# Nanobody substitutions at a helix and strand surface of KhpA

The site on KhpA, an RNA-binding protein from Bacillota, mixes nonpolar side chains with charges of both signs. A binder has to cover the nonpolar parts while offering partners to the charged groups it shields from water. All structures and binding effects here were computed, not measured.

Target sequence: MQVELLKVIVRAIVSNPEAVKVTEERRQAQTILVLEVAPEDVGRVIGRQGRIIKAIRKVLRTAGGPRARYVTIDVVSR

Starting nanobody: QVQLQESGGGLVQAGGSLRLSCAASGTVFRYRNSGWYRQAPGKEREFVAAIKSDGSTNYADSVKGRFTISRDNAKNTVYLQMNSLKPEDTAVYYCAVTIPYYSDPRDFKYWGQGTQVTVSS

Predicted starting complex, target first:
């Protein structure tokens, strides 16, 4: 659910939605969604001062259950 | 996917200078908090310097005034300028980064393999 929601949001923002990939990593009590986008889209997803990525993290926490507060997002590119 | 690679280490006489570089693939440093750590033989890895995504810096007391961390966003590289080197600065130096705009500035996810710095008397 969190993975699919993240994909839907990000594909609506980026210029190359076909390059969007999300994988899930567990790290102790934390889940990291590793979001891969095209290099030219990294800045678009993060936003100035991280405003976009912080907003996306908040949406995922709001849409999820109690465990969603342990979910965060890393952003990478090829 | 994300890889960090340090370079610029080597052997230098006490009082000398070195500049370490950390290059990244699969990500950009601009959005991440970055740090340099070092580990001497038989000792624990210790904090040296950090630069946050907003550009603010902080240093270990043992290196203040001698070392400078910086970031070149155009080259996607983080540097550690080390001046007035002492034998006690001898260690393997590692660079590390957090996830983008993460609230814990020292919760590093990615680490380099390290570069050796040796300071002779």
């Amino acid at each position: 659910m969190q993975v699919e929601l993240l994909k839907v949001i990000v594909r609506a923002i980026v210029s190359n939605p076909e390059a969007v990939k999300v994988t899930e990593e567990r790290r102790q009590a934390q889940t990291i969604l590793v979001l891969e986008v095209a290099p030219e889209d990294v800045g678009r997803v993060i936003g100035r001062q991280g405003r976009i990525i912080k907003a996306i993290r908040k949406v995922l926490r709001t849409a999820g259950g109690p465990r969603a507060r342990y979910v965060t997002i890393d952003v990478v590119s090829r | 996917q994300v890889q960090l690679q340090e370079s610029g280490g080597g052997l230098v006489q006490a009082g000398g200078s070195l500049r370490l570089s950390c290059a990244a693939s699969g990500t950009v440093f601009r959005y991440r908090n970055s740090g340099w750590y070092r580990q001497a033989p038989g000792k624990e890895r210790e904090f040296v310097a950090a630069i946050k995504s907003d550009g603010s810096t902080n240093y270990a007391d043992s290196v203040k005034g001698r070392f400078t961390i910086s970031r070149d966003n155009a080259k996607n590289t983080v540097y550690l300028q080390m001046n007035s080197l002492k034998p006690e600065d001898t260690a393997v130096y590692y660079c590390a980064v957090t996830i983008p705009y993460y609230s814990d500035p020292r919760d590093f996810k990615y680490w380099g393999q390290g570069t050796q710095v040796t300071v002779s008397s």

Numbering runs sequentially along each chain rather than by an antibody scheme. Substitutions are always in the nanobody, and KhpA residues are marked as the target's. Each design was built on and compared with the working design, the best so far.

Design 1. With Pro100 to Asn, Tyr101 to Leu, Tyr102 to Leu and Asp107 to Gln, the variant was predicted to bind far less strongly than the starting nanobody. In CDR3, Pro100 had rested on target Ile46, Asp74 and Val75, whereas Asn only hydrogen-bonded to the backbone of target Ile73. Leu101 grazed the helical surface that Tyr had covered, and Gln107 gave up a salt bridge to target Arg27. New packing by Leu102 apparently could not compensate.

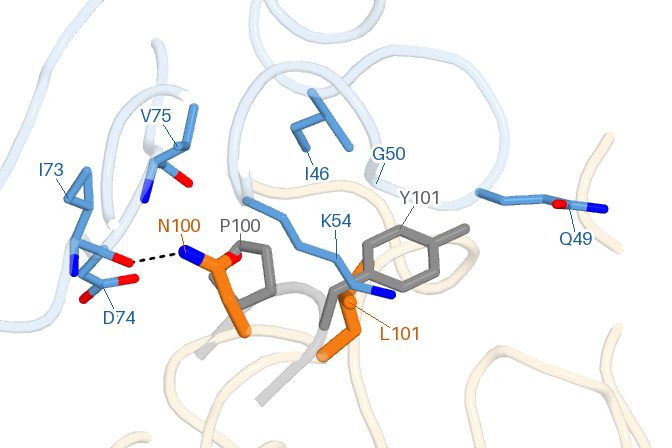
Tyr101 to Leu and Pro100 to Asn near target Ile46, Lys54 and Ile73, with old side chains gray, new ones orange and target residues blue. Here and below, any dashes link polar atoms that lie close in one sampled model; some don't hold up in repeat predictions, and the text doesn't count them.

Design 2. Tyr31 to Glu, Arg32 to Tyr, Pro100 to Ser and Asp107 to Ser yielded a far looser predicted binder, with no reliable pose. In CDR1, Tyr31 had covered target Val42 and Ile46, an unpromising place for a carboxylate, and Arg32 had paired with target Asp74. The individual costs could not be separated.

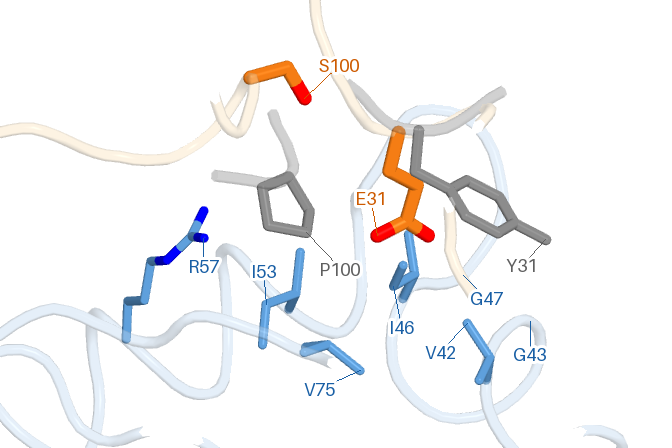
Pro100 to Ser and Tyr31 to Glu, overlaid on the earlier pose near target Val42, Ile46 and Val75.

Design 3. Under Ile99 to Tyr, Tyr101 to Leu, Tyr102 to Gln and Lys109 to Arg, modelled binding was much worse. Tyr99 added packing on target Ile32, and Arg109 kept the salt bridges to target Glu25 and Asp74. However, Leu101 sat against target Ile53, Lys54 and Arg57, both it and Pro100 left target Ile46, and Gln102 made little contact. Uncovering Ile46 may have contributed.

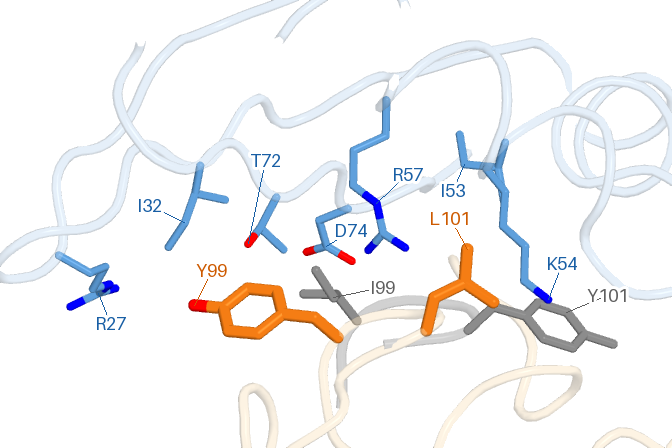
Tyr101 to Leu and Ile99 to Tyr near target Ile32, Ile53, Arg57 and Thr72.

Design 4. The variant with Val28 to Asp and Arg106 to Phe was predicted to bind more strongly, and it became the working design. Neither position, in CDR1 and CDR3 respectively, touched the target steadily before or after, so the contacts did not explain the gain.

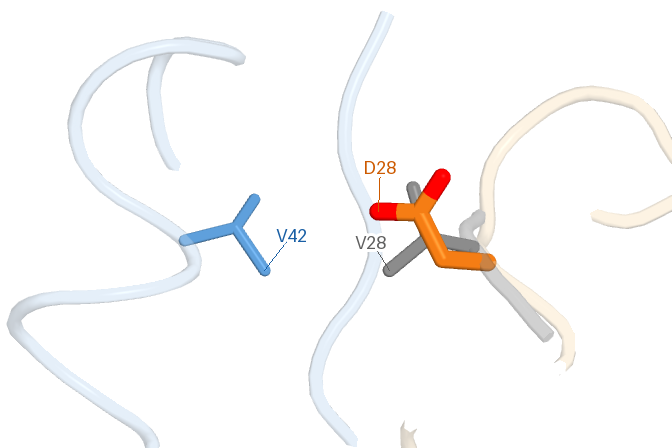
Val28 to Asp, shown with target Val42.

Design 5. Gly26 to Tyr and Pro100 to Val yielded a predicted binder about equivalent to the working design, which was retained. Tyr26 kept the CDR1 backbone hydrogen bond to target Ser77 and added packing there and on target Arg78. Valine has the backbone NH that proline lacks, and Val100 gained a backbone hydrogen bond to target Asp74. Lys109 lost its salt bridge to that aspartate, perhaps offsetting the gains.

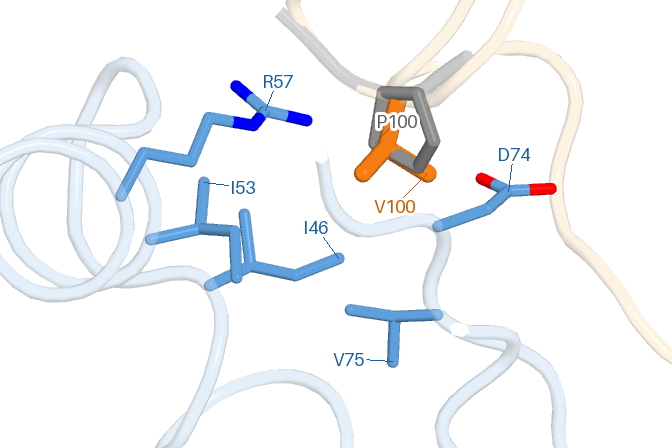
Pro100 to Val among target Ile46, Arg57, Asp74 and Val75.

Design 6. Under Tyr31 to Ala and Tyr101 to Ser, computed binding was far worse, and no dependable pose emerged. Both rings had lain on target Ile46, with Tyr31 also reaching target Val42 and Tyr101 reaching target Gln49 and Gly50. Such small replacements probably could not cover this patch.

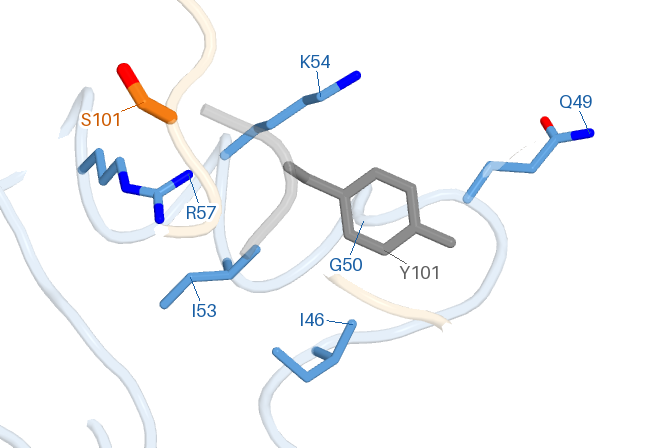
Tyr101 to Ser, overlaid on the earlier pose near target Ile46, Gln49 and Gly50.

Design 7. With Arg32 to Lys and Tyr102 to Asn, the variant was expected to bind much less strongly. Lys32 reproduced arginine's bonds to target Asp74 and the Val75 backbone, while Asn102 lost tyrosine's hydrogen bond to target Gln30. The pose shifted, forming new polar contacts but separating Gly26 from target Ser77 and Pro100 from target Ile46. Keeping the charge at position 32 was not enough in this pair.

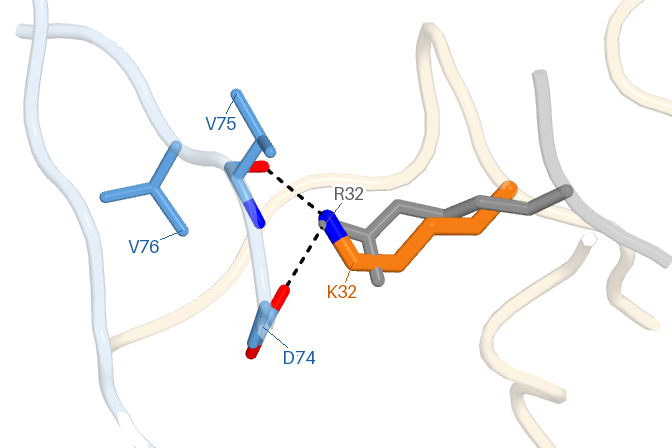
Arg32 to Lys beside target Asp74, Val75 and Val76.

Design 8. Gly26 to Tyr, Thr27 to Ile, Pro100 to Val and Tyr102 to Ser yielded a tighter predicted binder, and all were carried forward. Tyr26 lay against target Arg78, and Val100 nestled among target Ile46, Ile53 and Val75, with backbone hydrogen bonds to target Arg57 and Asp74. Ile27 only brushed the target, Ser102 had no lasting contact, and salt bridges to target Glu25 and Arg27 were lost. The changes at 27 and 102 distinguished this from design 5, possibly by letting Val100 settle against target Ile53.

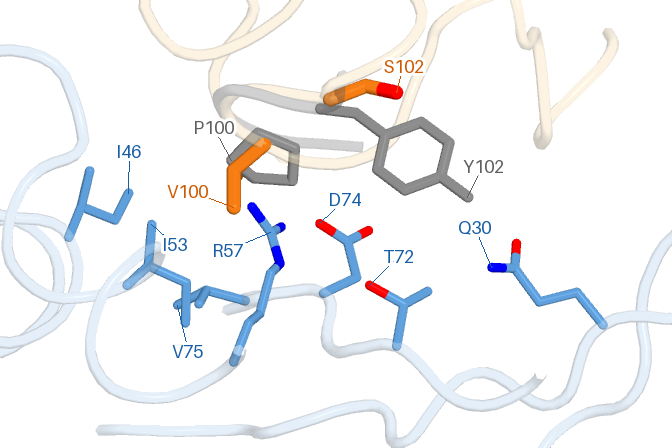
Pro100 to Val and Tyr102 to Ser near target Gln30, Ile46, Ile53 and Val75.

Design 9. Under Ser103 to Asp and Lys109 to Tyr, predicted binding was better, and both entered the working design. Ser103 had made no steady contact, whereas Asp formed a salt bridge with target Arg61 and a hydrogen bond with target Tyr70. Tyr109 kept lysine's packing on target Arg27 and Ile32 and traded hydrogen bonds to target Arg27 and Gln30 for one to target Glu25. Asp107 regained its salt bridge to target Arg27. Improved charge pairing plausibly helped.

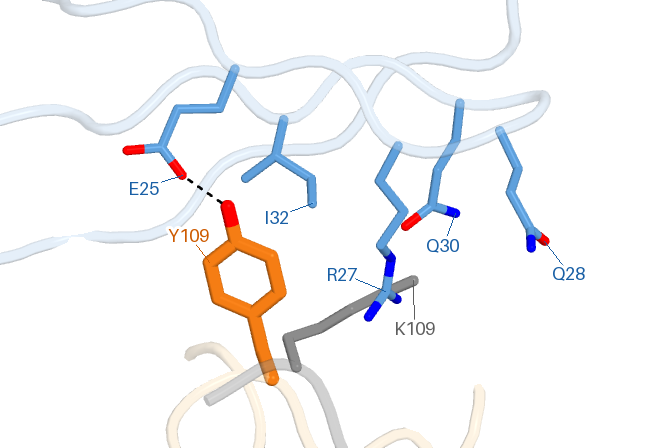
Lys109 to Tyr beside target Glu25, Arg27 and Ile32.

Design 10. The variant with Val100 to Pro and Phe108 to Pro was predicted to bind less strongly. Pro100 lost the packing on target Ile53 and the backbone hydrogen bond to target Asp74. Pro108 gained a backbone hydrogen bond to target Arg27, which Phe had only grazed, but this apparently fell short.

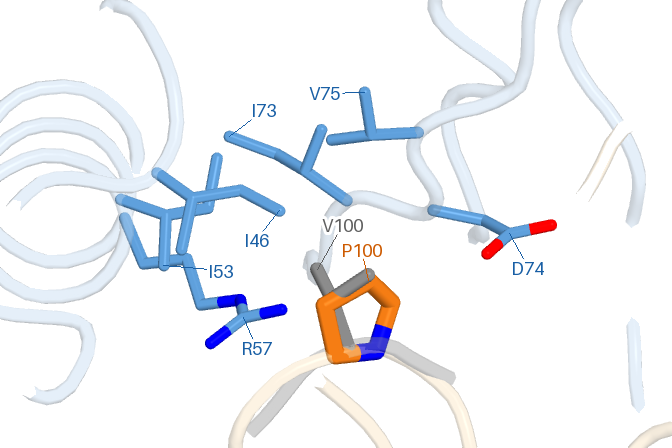
Val100 to Pro among target Ile46, Ile53, Asp74 and Val75.

Design 11. Tyr31 to Leu, Arg32 to Tyr, Val100 to Thr and Tyr109 to Arg yielded a much looser modelled binder that could not be placed with confidence. The substitutions removed the ring over target Val42 and the charge facing target Asp74, and put a hydroxyl where Val100 had met nonpolar residues. Any of these could have mattered.

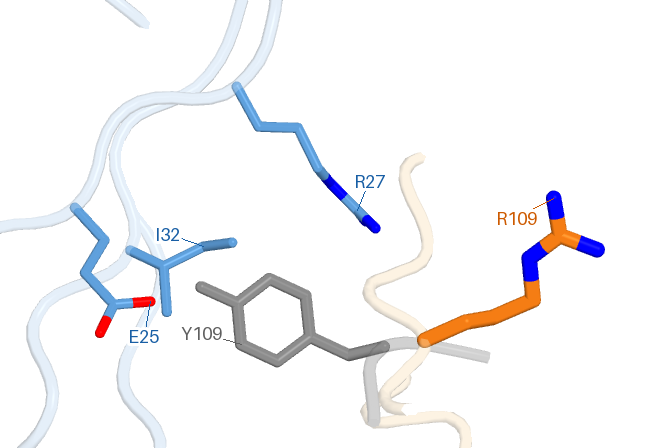
Tyr109 to Arg, overlaid on the earlier pose near target Glu25, Arg27 and Ile32.

Design 12. Under Tyr101 to Pro and Tyr109 to Arg, expected binding was far worse. Pro101 left target Ile46, Gln49 and Gly50 for a spot around target Ile53 and Ile73. Val100 lost target Ile53, and Asp103 switched from target Arg61 to Arg57, suggesting a rearranged loop. Arg109 hydrogen-bonded to target Gln30 but lacked tyrosine's packing.

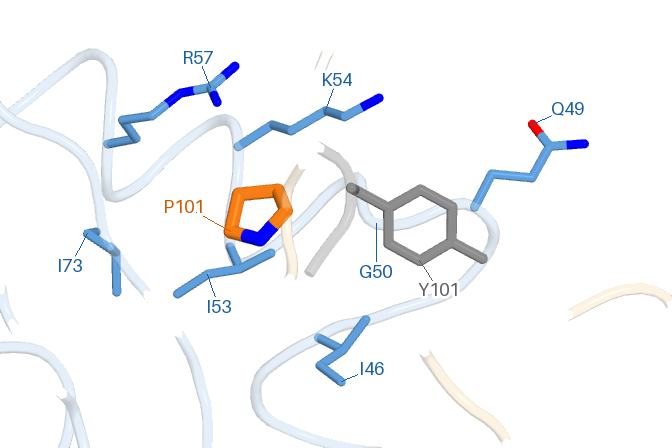
Tyr101 to Pro near target Ile46, Gly50, Ile53 and Ile73.

Design 13. With Tyr26 to Asp and Tyr110 to Ser, the variant was predicted to bind far less strongly. Asp26 exchanged packing on target Arg78 for a salt bridge. Ser110 lost tyrosine's hydrogen bond and packing with target Asp74, and Tyr109 moved there from target Glu25. Asp103 also lost its partners, so the new ion pair probably could not repay the disruption along CDR3.

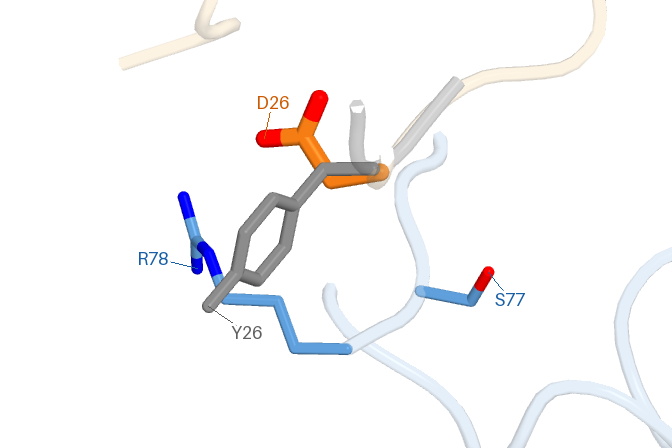
Tyr26 to Asp beside target Ser77 and Arg78.

Design 14. Tyr26 to Gly and Arg32 to Tyr yielded a far looser predicted binder with no trustworthy pose. Earlier designs had docked with Gly26, so suspicion fell mainly on Tyr32, which could not replace arginine's salt bridge to target Asp74.

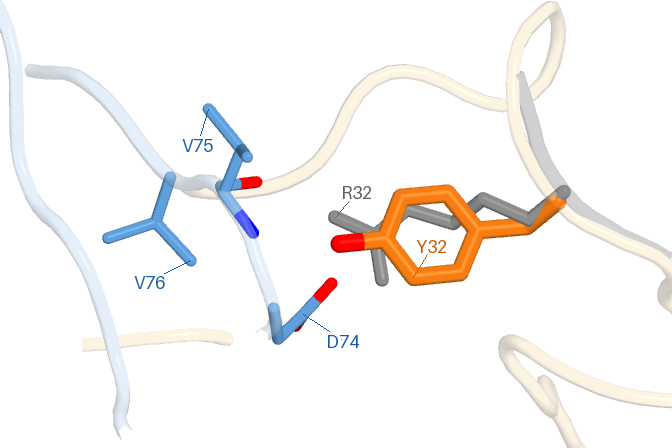
Arg32 to Tyr, overlaid on the earlier pose near target Asp74 and Val75.

Design 15. Under Tyr26 to Gly, Val100 to Pro, Asp103 to Ser and Asp107 to Ser, computed binding was much worse. Gly26 kept its backbone bond but no longer covered target Arg78, and Pro100 gave up the same contacts as in design 10. The serines abandoned the salt bridges to target Arg61 and Arg27, which may explain the larger drop.

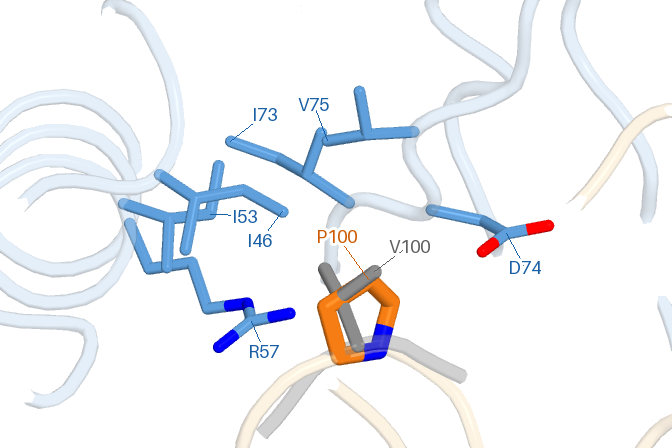
Val100 to Pro near target Ile53, Arg57 and Asp74.

Design 16. The variant with Ile27 to Lys, Val100 to Ile, Tyr109 to Asp and Tyr110 to Thr was predicted to bind much less strongly. Lys27 stayed peripheral, Ile100 missed target Ile53, and Asp109 paired with target Arg27 instead of Glu25. Thr110 did not engage target Asp74 as Tyr had. The pose shifted, pulling Tyr26 from target Ser77 and Arg78 and Tyr31 from target Val42, which likely outweighed the new salt bridge.

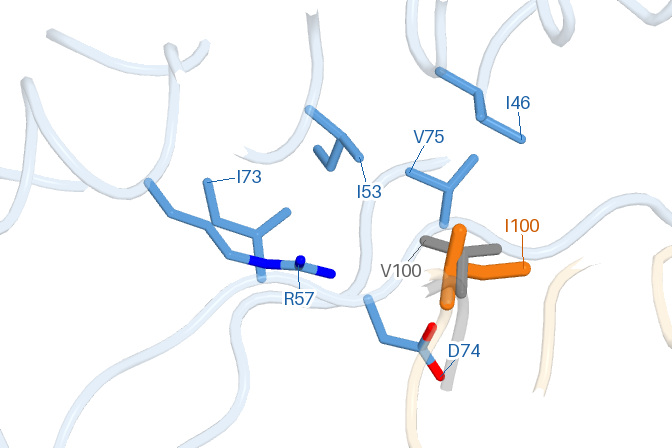
Val100 to Ile among target Ile46, Ile53 and Val75.

The best overall was design 9, which combined the substitutions of designs 4, 8 and 9. It had a confidently modelled interface and was predicted to bind far better than the starting nanobody.

Final sequence: QVQLQESGGGLVQAGGSLRLSCAASYIDFRYRNSGWYRQAPGKEREFVAAIKSDGSTNYADSVKGRFTISRDNAKNTVYLQMNSLKPEDTAVYYCAVTIVYSDDPFDFYYWGQGTQVTVSS

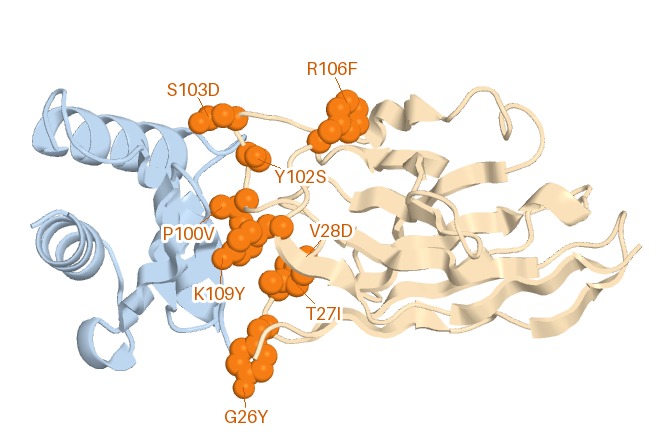
The final complex, with the target pale blue, the nanobody pale orange and side chains that differ from the start as orange spheres.

Because substitutions came in groups, the preferences of single positions remain inferences. The predictions favored covering the helical patch around target Ile46 with Tyr31 and Tyr101, with a compact nonpolar Val100 reaching target Ile53 and offering its backbone to target Arg57 and Asp74. They favored surrounding that aspartate with positively charged Arg32, the hydroxyl of Tyr110 and the packing of Ile99. At the edges, they favored Asp103 and Asp107 opposite target Arg61 and Arg27, Tyr109 over target Ile32, and Tyr26 against target Arg78. They argued against replacing the tyrosines at 31, 101, 109 or 110, removing the charge at 32, and accepting a new salt bridge at the expense of established packing.